Side Chains at a Nanobody–Phosphatase Interface

The target is a protein tyrosine phosphatase from Bacillales: MTQFDMKVIPFEAVLNFRDMGGYKTRDGRIVKNGLLYRSAALGKMTQADKVRFETLGVKTIFDYRDEHEARNNPNPTFKDAKYIQIPAKGNHAFEMPTNTGGHNFYKVVSPEMFRDFYAQMPFNNVSFKKLMATIQNPDNLGLVHHCAVGKDRTGIGGALILLALDVPEETIMQDYLETNIYLRPMVERMAQAIQDTFNDHELQQFHALMSAREDYLQAAFDAMDSKYGSKNVFLEQEFGLTTEKRQQLQEYCLC

The starting binder is a nanobody, numbered sequentially along its chain: QVQLQESGGGLVQAGGSLRLSCAASGIISDYYDMAWYRQTPGKQRERIAIIFNDGDTEYVDSVKGRFTISRDDAKNTMYLQMNSLIPEDTAVYYCNLAMYLGDLLFRFWGRGTQVTVSS

Predicted complex (target, then binder):
Amino acid sequence: MTQFDMKVIPFEAVLNFRDMGGYKTRDGRIVKNGLLYRSAALGKMTQADKVRFETLGVKTIFDYRDEHEARNNPNPTFKDAKYIQIPAKGNHAFEMPTNTGGHNFYKVVSPEMFRDFYAQMPFNNVSFKKLMATIQNPDNLGLVHHCAVGKDRTGIGGALILLALDVPEETIMQDYLETNIYLRPMVERMAQAIQDTFNDHELQQFHALMSAREDYLQAAFDAMDSKYGSKNVFLEQEFGLTTEKRQQLQEYCLC
Amino acid sequence: QVQLQESGGGLVQAGGSLRLSCAASGIISDYYDMAWYRQTPGKQRERIAIIFNDGDTEYVDSVKGRFTISRDDAKNTMYLQMNSLIPEDTAVYYCNLAMYLGDLLFRFWGRGTQVTVSS
């Protein structure tokens, strides 16, 4: 694929919502549209957004957010879709010292910490185990999986799904990095709000933390290979996705 | 940068009331919750009340029915109305704000305000 098919579904108040279909697999098949979607949080959907969402035929909304995130921005209810919420990550609260002012934000969190998060996140993770089990039943598809902005937890979840569908890692990386295009309006508004209180270094750190970066997802891929030797062994050991189960999933999801 | 400024603490007789305020500035996210914690000497800081972004509240049993947390999002200010105070309520009270930036959570603290309930 020399150009990404524009799979963004236009919502008024939901960012980063896109169909995961259209990618070529290693054996030349293509991921079907209408089965798997990824997104930022859904809680700000307008009434028009809800009507549009209902046309997608979604059967499952899979939410990686913790209880406080979900409570602060709750998903709408849709009668034909079941809601699964299982936090993909434990406590990730960063405690800001009382007298930090605005400048210690970049001292608390760094790109290296993000690479470490990505390297650890795919392993022993109850949320991703549930995700990968859920997609194996075709009755659960159309499935939307999401976190707060659809970047990190959803980036890992999206990568796991596409690995199981035998999509090449380069293509998965390109899909992940497209998040930067779809989140740009949000990131620019936030940067505008802080530009008078953050110096240039702090703004660079802000952008690094709010971006999808190749080194972040690559750290997850490298950790999978380092621990298991290959992605297929990783998928089988962490998620029970044997060759037969991956083939069954591919039979349903690929065309 | 997020900054939290508490006010309203002081000395009060048992059975009295106080209203604590926490003004927040520098918030850059639409999604944050706010909470009051308190700490007595030698003990860990305890969350006593939280107000979520949707306005829902939760309280620990020791203050339920006596304390009311509220927020005014237009002013980015949280309040704690404390009624029927008892000497056991004597503590330093801290404002806390949990702000979500993308997939990250940052937790900010005020400097604290002393509340002393005399018998």
């Amino acid at each position: 694929m020399t150009q990404f098919d524009m799979k963004v579904i236009p919502f008024e108040a939901v960012l980063n919502f896109r169909d995961m279909g259209g990618y070529k697999t290693r054996d030349g098949r293509i991921v079907k549209n209408g089965l798997l979607y990824r997104s930022a949080a859904l809680g700000k959907m307008t009434q028009a957004d809800k009507v549009r969402f209902e046309t997608l035929g979604v059967k499952t909304i899979f939410d990686y957010r913790d209880e406080h995130e979900a409570r602060n921005n709750p998903n709408p209810t849709f009668k034909d879709a079941k809601y699964i919420q299982i936090p993909a990550k434990g406590n990730h609260a960063f405690e800001m010292p009382t007298n930090t002012g605005g400048h210690n934000f970049y001292k608390v969190v760094s790109p290296e910490m993000f690479r470490d998060f990505y390297a650890q996140m795919p392993f022993n993770n109850v949320s991703f185990k549930k995700l990968m089990a859920t997609i194996q039943n075709p009755d659960n598809l159309g499935l939307v999986h999401h976190c707060a902005v659809g970047k990190d937890r959803t980036g890992i979840g999206g990568a796991l799904i596409l690995l199981a569908l035998d999509v090449p890692e380069e293509t998965i990386m390109q899909d992940y990095l497209e998040t930067n295009i779809y989140l740009r309006p949000m990131v620019e508004r936030m940067a505008q709000a802080i530009q008078d209180t953050f110096n240039d270094h702090e703004l660079q750190q802000f952008h690094a933390l709010m971006s999808a970066r190749e080194d972040y997802l690559q750290a997850a891929f490298d950790a999978m290979d380092s621990k298991y030797g290959s992605k297929n062994v990783f998928l089988e050991q962490e998620f029970g996705l044997t060759t037969e189960k991956r083939q069954q999933l591919q039979e349903y999801c690929l065309c | 940068q997020v900054q939290l400024q508490e006010s309203g603490g002081g000395l009060v007789q048992a059975g009295g009331s106080l209203r604590l305020s926490c003004a927040a500035s520098g918030i850059i996210s639409d999604y944050y919750d706010m909470a009051w914690y308190r700490q007595t000497p030698g003990k860990q800081r305890e969350r006593i009340a939280i107000i979520f972004n949707d306005g829902d509240t939760e309280y620990v049993d020791s203050v339920k029915g006596r304390f009311t947390i509220s927020r005014d999002d237009a002013k980015n200010t949280m309040y704690l109305q404390m009624n029927s105070l008892i000497p056991e309520d004597t503590a330093v009270y801290y404002c806390n704000l949990a702000m979500y930036l993308g997939d990250l959570l940052f937790r900010f603290w005020g400097r604290g305000t002393q509340v002393t309930v005399s018998s």

All structures and binding changes here are computed predictions, not experimental observations.

Is binding enhanced by the binder replacements Ile28→Ser and Arg107→Phe? In the starting design, our baseline, Ile28 of CDR1 rests against target Ile194. Arg107 of CDR3 forms a salt bridge with target Glu95 and backbone hydrogen bonds with target Phe94 and Met96.

Prediction: No, diminished. The variant has no reliable modelled pose. Serine offers little hydrophobic surface and phenylalanine cannot pair with a charge, so either replacement could be responsible.

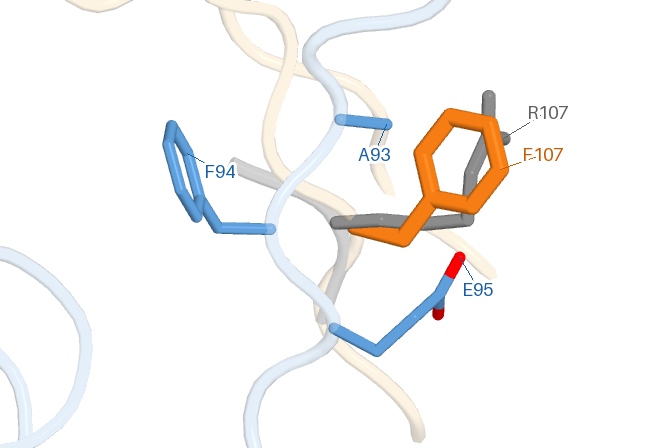
Arg107→Phe, laid onto the baseline pose beside target Ala93, Phe94 and Glu95, with old side chains gray, new ones orange and target residues blue. Dashes in these pictures mark polar contacts in a single prediction; the discussion ignores those that don't recur across predictions.

Does Leu104→Pro improve recognition of the target? This CDR3 leucine nestles among target Phe94, Val109 and Phe114.

Prediction: No, recognition worsens, and the binder's placement becomes uncertain. Proline has less reach into this hydrophobic patch, restricts the backbone and lacks an amide hydrogen, so it probably disturbs the loop's fit.

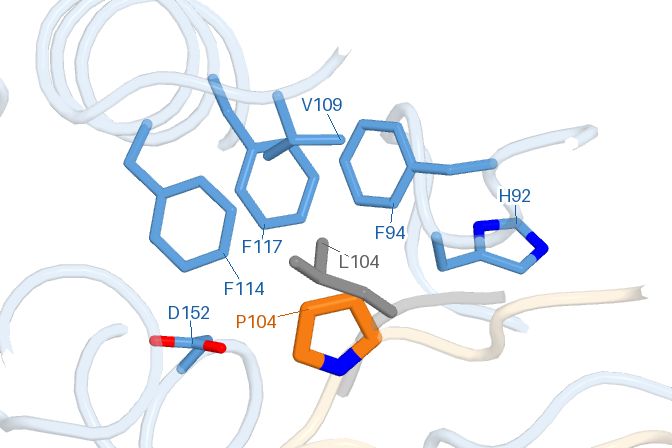
Leu104→Pro near target Phe94, Val109 and Phe114.

Do Asp56→Asn, Tyr100→Trp and Leu101→Ile bring about stronger binding than the baseline's? Asp56 of CDR2 pairs with target Arg71. In CDR3, Tyr100 leans on target Glu69, and Leu101 on target Phe105 and Met190.

Prediction: No, binding weakens, with no dependable pose to inspect. Asparagine gives up a charge, tryptophan demands more room and isoleucine branches closer to the backbone. We cannot separate their effects.

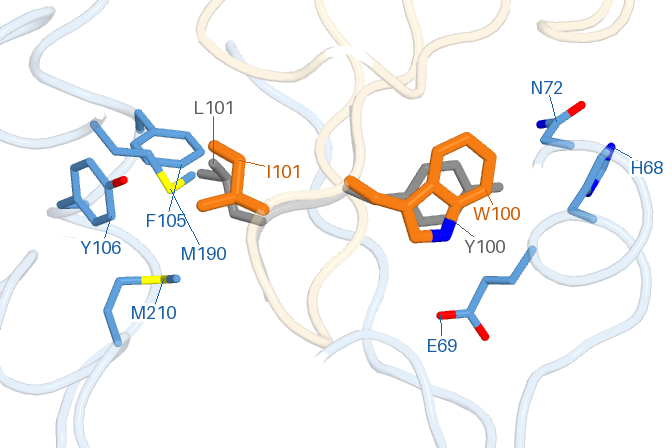
Tyr100→Trp and Leu101→Ile near target Glu69, Phe105 and Met190.

With Tyr32→Asn, Leu104→Tyr and Leu105→His, would the binder hold on more firmly? Tyr32 of CDR1 only grazes target Asn72, and Leu104 occupies the hydrophobic patch. Leu105 touches target Ala93 and hydrogen-bonds through its backbone to target Phe94.

Prediction: No, less firmly, and no convincing arrangement emerges. Putting bulky, more polar rings in place of neighbouring leucines may spoil the fit of CDR3, though the replacement at 32 could also contribute.

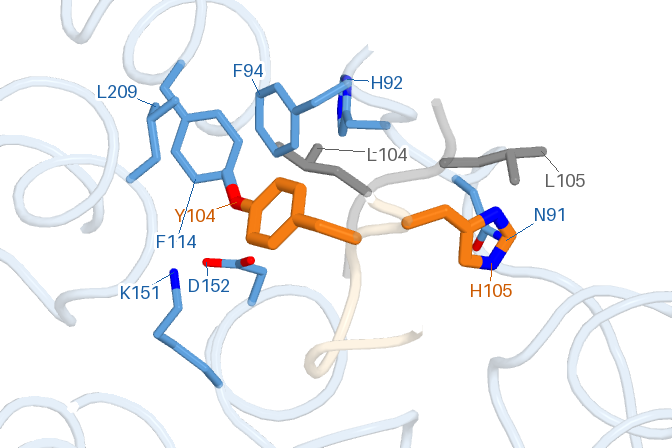
Leu104→Tyr and Leu105→His near target His92, Phe94 and Phe114.

Is binding enhanced by Asp103→Gly, Phe106→Asn and Arg107→Ile, all in CDR3? Asp103 forms a salt bridge with target Arg153 and a hydrogen bond to the backbone of target Asp152, despite their like charges. Phe106 lies against target Phe94, Met96, Phe105 and Val109, while Arg107 pairs with target Glu95.

Prediction: No, diminished. The complex cannot be modelled with confidence. Both charged side chains and an aromatic ring disappear together, and any of those losses might explain the result.

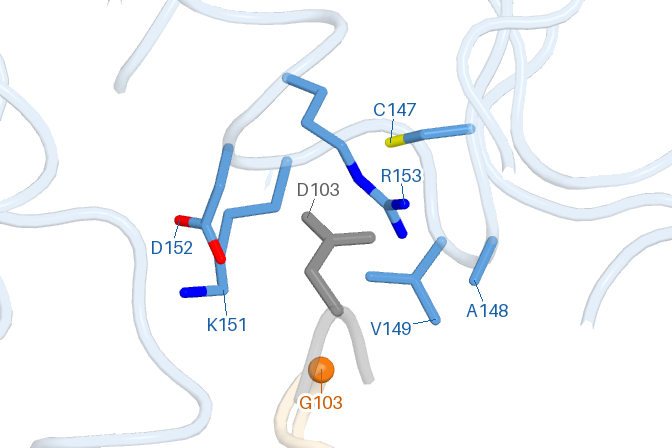
Asp103→Gly, superimposed on the baseline pose near target Cys147, Asp152 and Arg153.

Does Gly102→Phe confer improved recognition? This CDR3 glycine makes only glancing contact with target Ala148, Val149 and Met210.

Prediction: No, recognition is essentially unaffected, and glycine stays. The ring reaches target Val149, Met186, Val187, Met190 and Met210, all suitable hydrophobic partners. However, binder Asp103 loses its hydrogen bond and approaches the like charge of target Glu69, while binder Ile28 leaves target Ile194. The gains and losses may cancel.

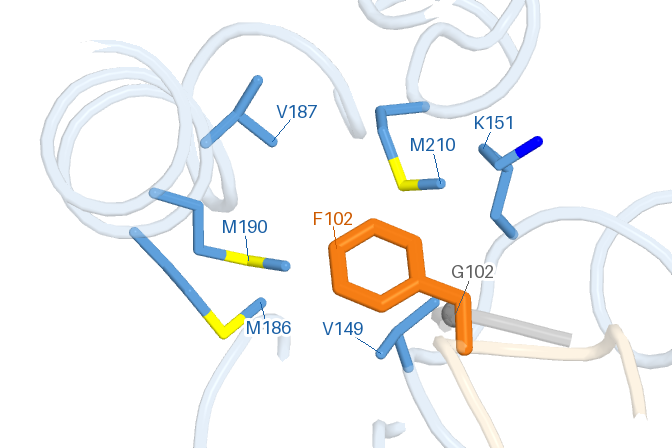
Gly102→Phe among target Val149, Met186, Val187, Met190 and Met210.

Does Phe106→Gln on its own bring about stronger binding? Recall that this ring sits against target Phe94, Met96, Phe105 and Val109.

Prediction: No, binding weakens, and the pose is left in doubt. A polar amide is probably a poor substitute for an aromatic ring among these hydrophobic partners. That also fits the earlier variant containing Asn106, but here a single replacement is enough.

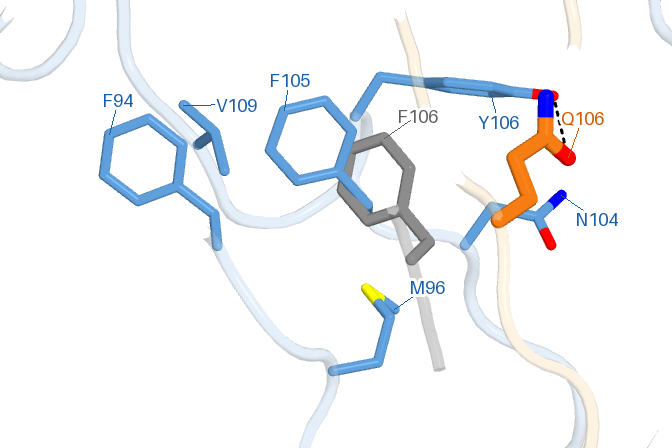
Phe106→Gln near target Phe94, Met96, Phe105 and Val109.

Would Tyr31→Thr give a firmer hold? This CDR1 tyrosine hydrogen-bonds to target Lys44 and lies against both that lysine and target Asn73.

Prediction: No, about as firm as before, so the baseline stands. Threonine merely brushes target Asn72, and binder Phe52 loses contact with target His68. Since shedding the tyrosine's contacts costs so little, they seem dispensable.

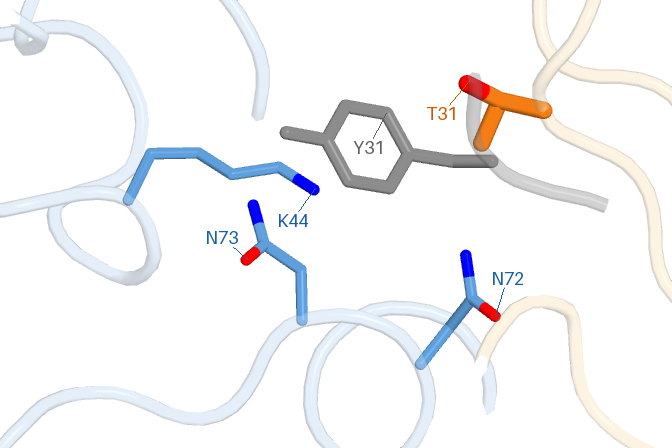
Tyr31→Thr near target Lys44, Asn72 and Asn73.

Is binding enhanced by Asp103→Glu with Leu105→Ile? Asp103 engages target Arg153 and the backbone of target Asp152. Leu105 meets target Ala93 and the backbone of target Phe94.

Prediction: Yes, enhanced, and this variant becomes the baseline. The pose shifts. Glu103 keeps the salt bridge to target Arg153, adds another to target Lys89 and touches target Phe114 and Phe117. Ile105 adds contact with target Tyr106 and a backbone hydrogen bond to target Met96. Glutamate's extra methylene may help its charge reach basic partners, but the two replacements share the credit.

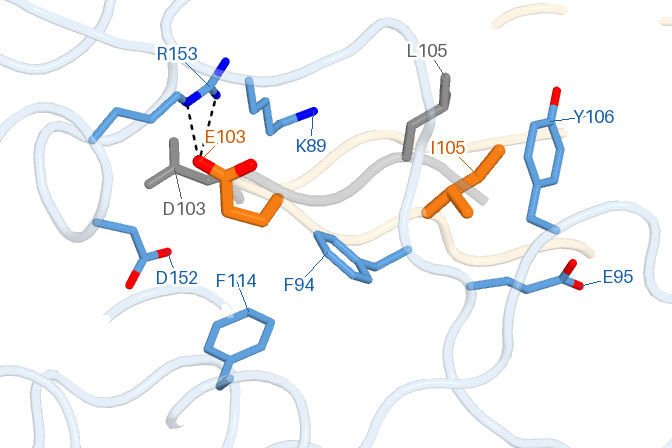
Asp103→Glu and Leu105→Ile near target Lys89, Phe94, Tyr106 and Arg153.

Do Ile28→Leu and Asp33→Trp, both in CDR1, improve recognition? In the new baseline, Ile28 rests on target Met190 and Ala193, and Asp33 hydrogen-bonds to target His68.

Prediction: No, recognition worsens. One replacement reshapes a hydrophobic side chain and the other swaps a small acid for a large ring. Without a trustworthy pose, the contacts cannot tell us why the pair suffers.

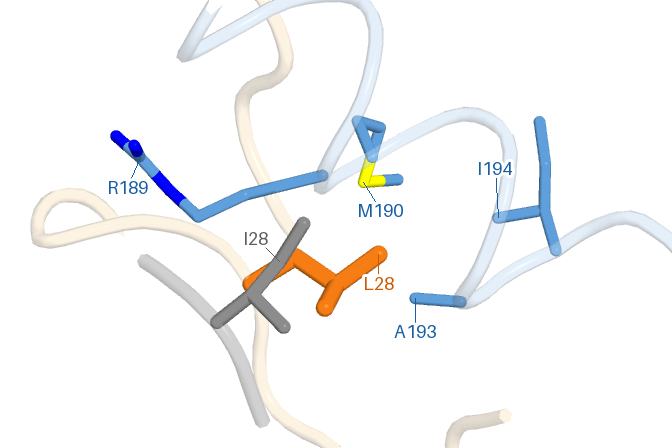
Ile28→Leu, overlaid on the baseline pose near target Met190, Ala193 and Ile194.

Do Tyr31→Phe, Asp33→Trp and Asp54→Glu bring about stronger binding? Tyr31 now touches target Asn72, Asp33 bonds to target His68, and Asp54 of CDR2 forms a salt bridge with target Arg71.

Prediction: Yes, stronger binding results, and all three carry forward. In a shifted pose, Phe31 meets target Asn73 and Trp33 spreads over target His68 and Asn72. Glu54 pairs with target Lys44 and touches target Pro74. Broad ring contact and a longer acid plausibly suit this polar surface, though no replacement is isolated. Trp33 also appeared in the previous variant, so its companions evidently matter.

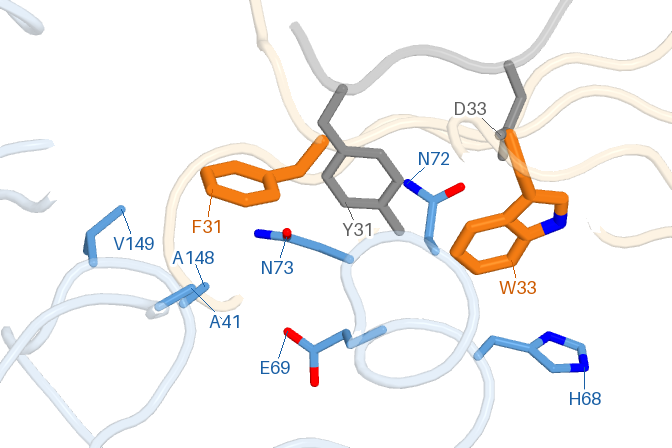
Tyr31→Phe and Asp33→Trp near target His68, Asn72 and Asn73.

Would the binder hold on more firmly with Leu104→Thr? The leucine currently contacts target Phe94, Met96, Val109, Phe114 and Leu209.

Prediction: No, about as firmly as before, and leucine stays. Threonine retains target Phe94 and Leu209 and picks up target His92, while binder Glu103 gains hydrogen bonds to the backbone of target Asp152 and Arg153. These may offset the lost hydrophobic contacts. Proline's earlier predicted penalty may therefore reflect its backbone constraints more than its size.

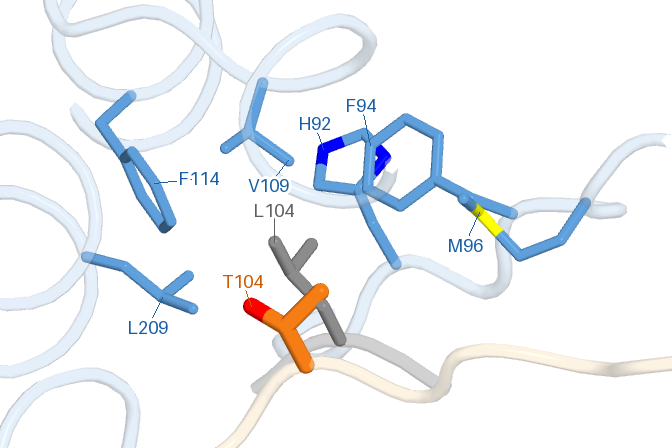
Leu104→Thr near target His92, Phe94 and Leu209.

Is binding enhanced by Tyr100→Ala? In the baseline, this tyrosine hydrogen-bonds to target Asp66 and presses against target Glu69.

Prediction: Yes, greatly enhanced, giving us a new baseline. Alanine itself has no persistent contact with the target, but the pose shifts. Binder Trp33 reaches target Glu69, binder Asn53 gains a hydrogen bond to target Asn72, and binder Glu103 meets target Cys147. The tyrosine may have been keeping its neighbours from seating well, which would also fit the poor showing of the variant containing Trp100.

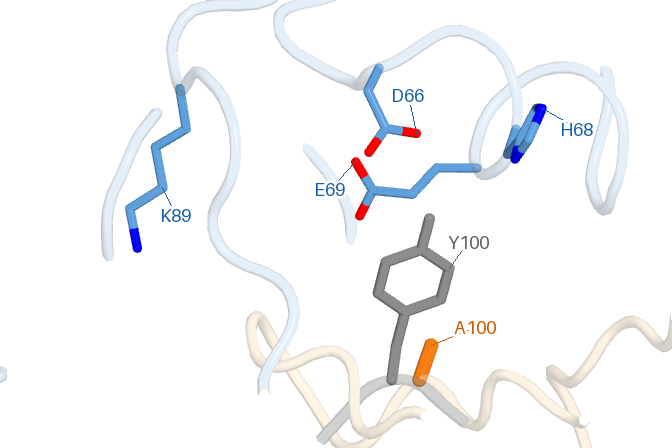
Tyr100→Ala near target Asp66, His68 and Glu69.

Do Tyr32→Pro, Phe106→Glu and Arg107→Lys improve recognition? Tyr32 hardly reaches target Asn72. Phe106 lies among target Phe94, Met96, Phe105, Val108 and Val109. Arg107 keeps its salt bridge to target Glu95 and its backbone bonds to target Phe94 and Met96.

Prediction: No, recognition worsens sharply, no credible pose remains, and the baseline stands. Placing a charge in the hydrophobic cluster is a likely cause, given the result with Gln106. Proline could also distort CDR1, and lysine keeps arginine's charge but not its geometry.

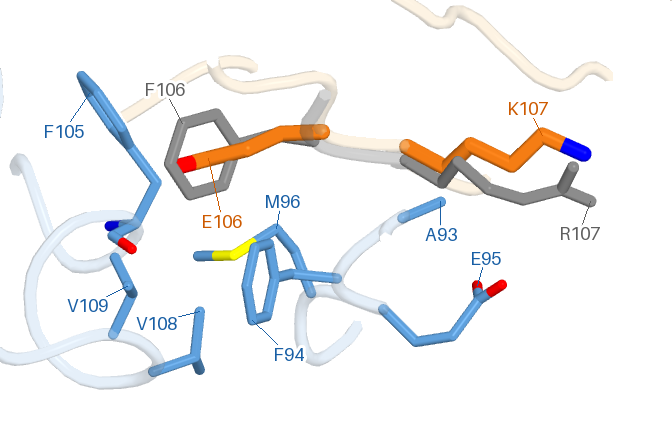
Phe106→Glu and Arg107→Lys, set onto the baseline pose near target Phe94, Glu95, Met96 and Phe105.

The best design overall carries Tyr31→Phe, Asp33→Trp, Asp54→Glu, Tyr100→Ala, Asp103→Glu and Leu105→Ile. It has a confidently modelled interface and is predicted to bind far better than the starting nanobody: QVQLQESGGGLVQAGGSLRLSCAASGIISDFYWMAWYRQTPGKQRERIAIIFNEGDTEYVDSVKGRFTISRDDAKNTMYLQMNSLIPEDTAVYYCNLAMALGELIFRFWGRGTQVTVSS

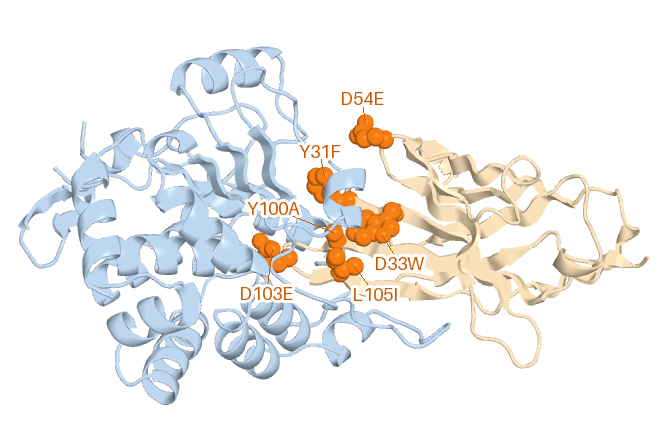
The final complex, with the target pale blue, the binder pale orange and side chains that differ from the start shown as orange spheres.

What, then, does this target want from a binder? The predictions favor a CDR3 that pairs its backbone with target Phe94 and Met96 through Ile105 and Arg107, the arginine also meeting target Glu95. They favor aromatic Phe106 in the hydrophobic cluster, flanked by Leu101 and Leu104, although 104 tolerates threonine. At 103 they favor glutamate, which in the final model pairs with target Arg153 and accepts backbone hydrogen bonds from target Val149, Gly150 and Lys151.

Outside CDR3, the favored design sets Ile28 against target Ala193 and Ile194, and the rings of Phe31, Trp33 and Phe52 along the target surface from His68 to Asn73. Its acids face basic partners: Glu54 meets target Lys44, while Asp56 and Glu58 meet target Arg71.

The predictions argue against proline at binder position 104, polar or charged side chains at 106, and bulk at 100. Extra contact at 102 brings no predicted benefit, whereas small alanine at 100 brings the largest gain, apparently by letting the rest of the interface settle.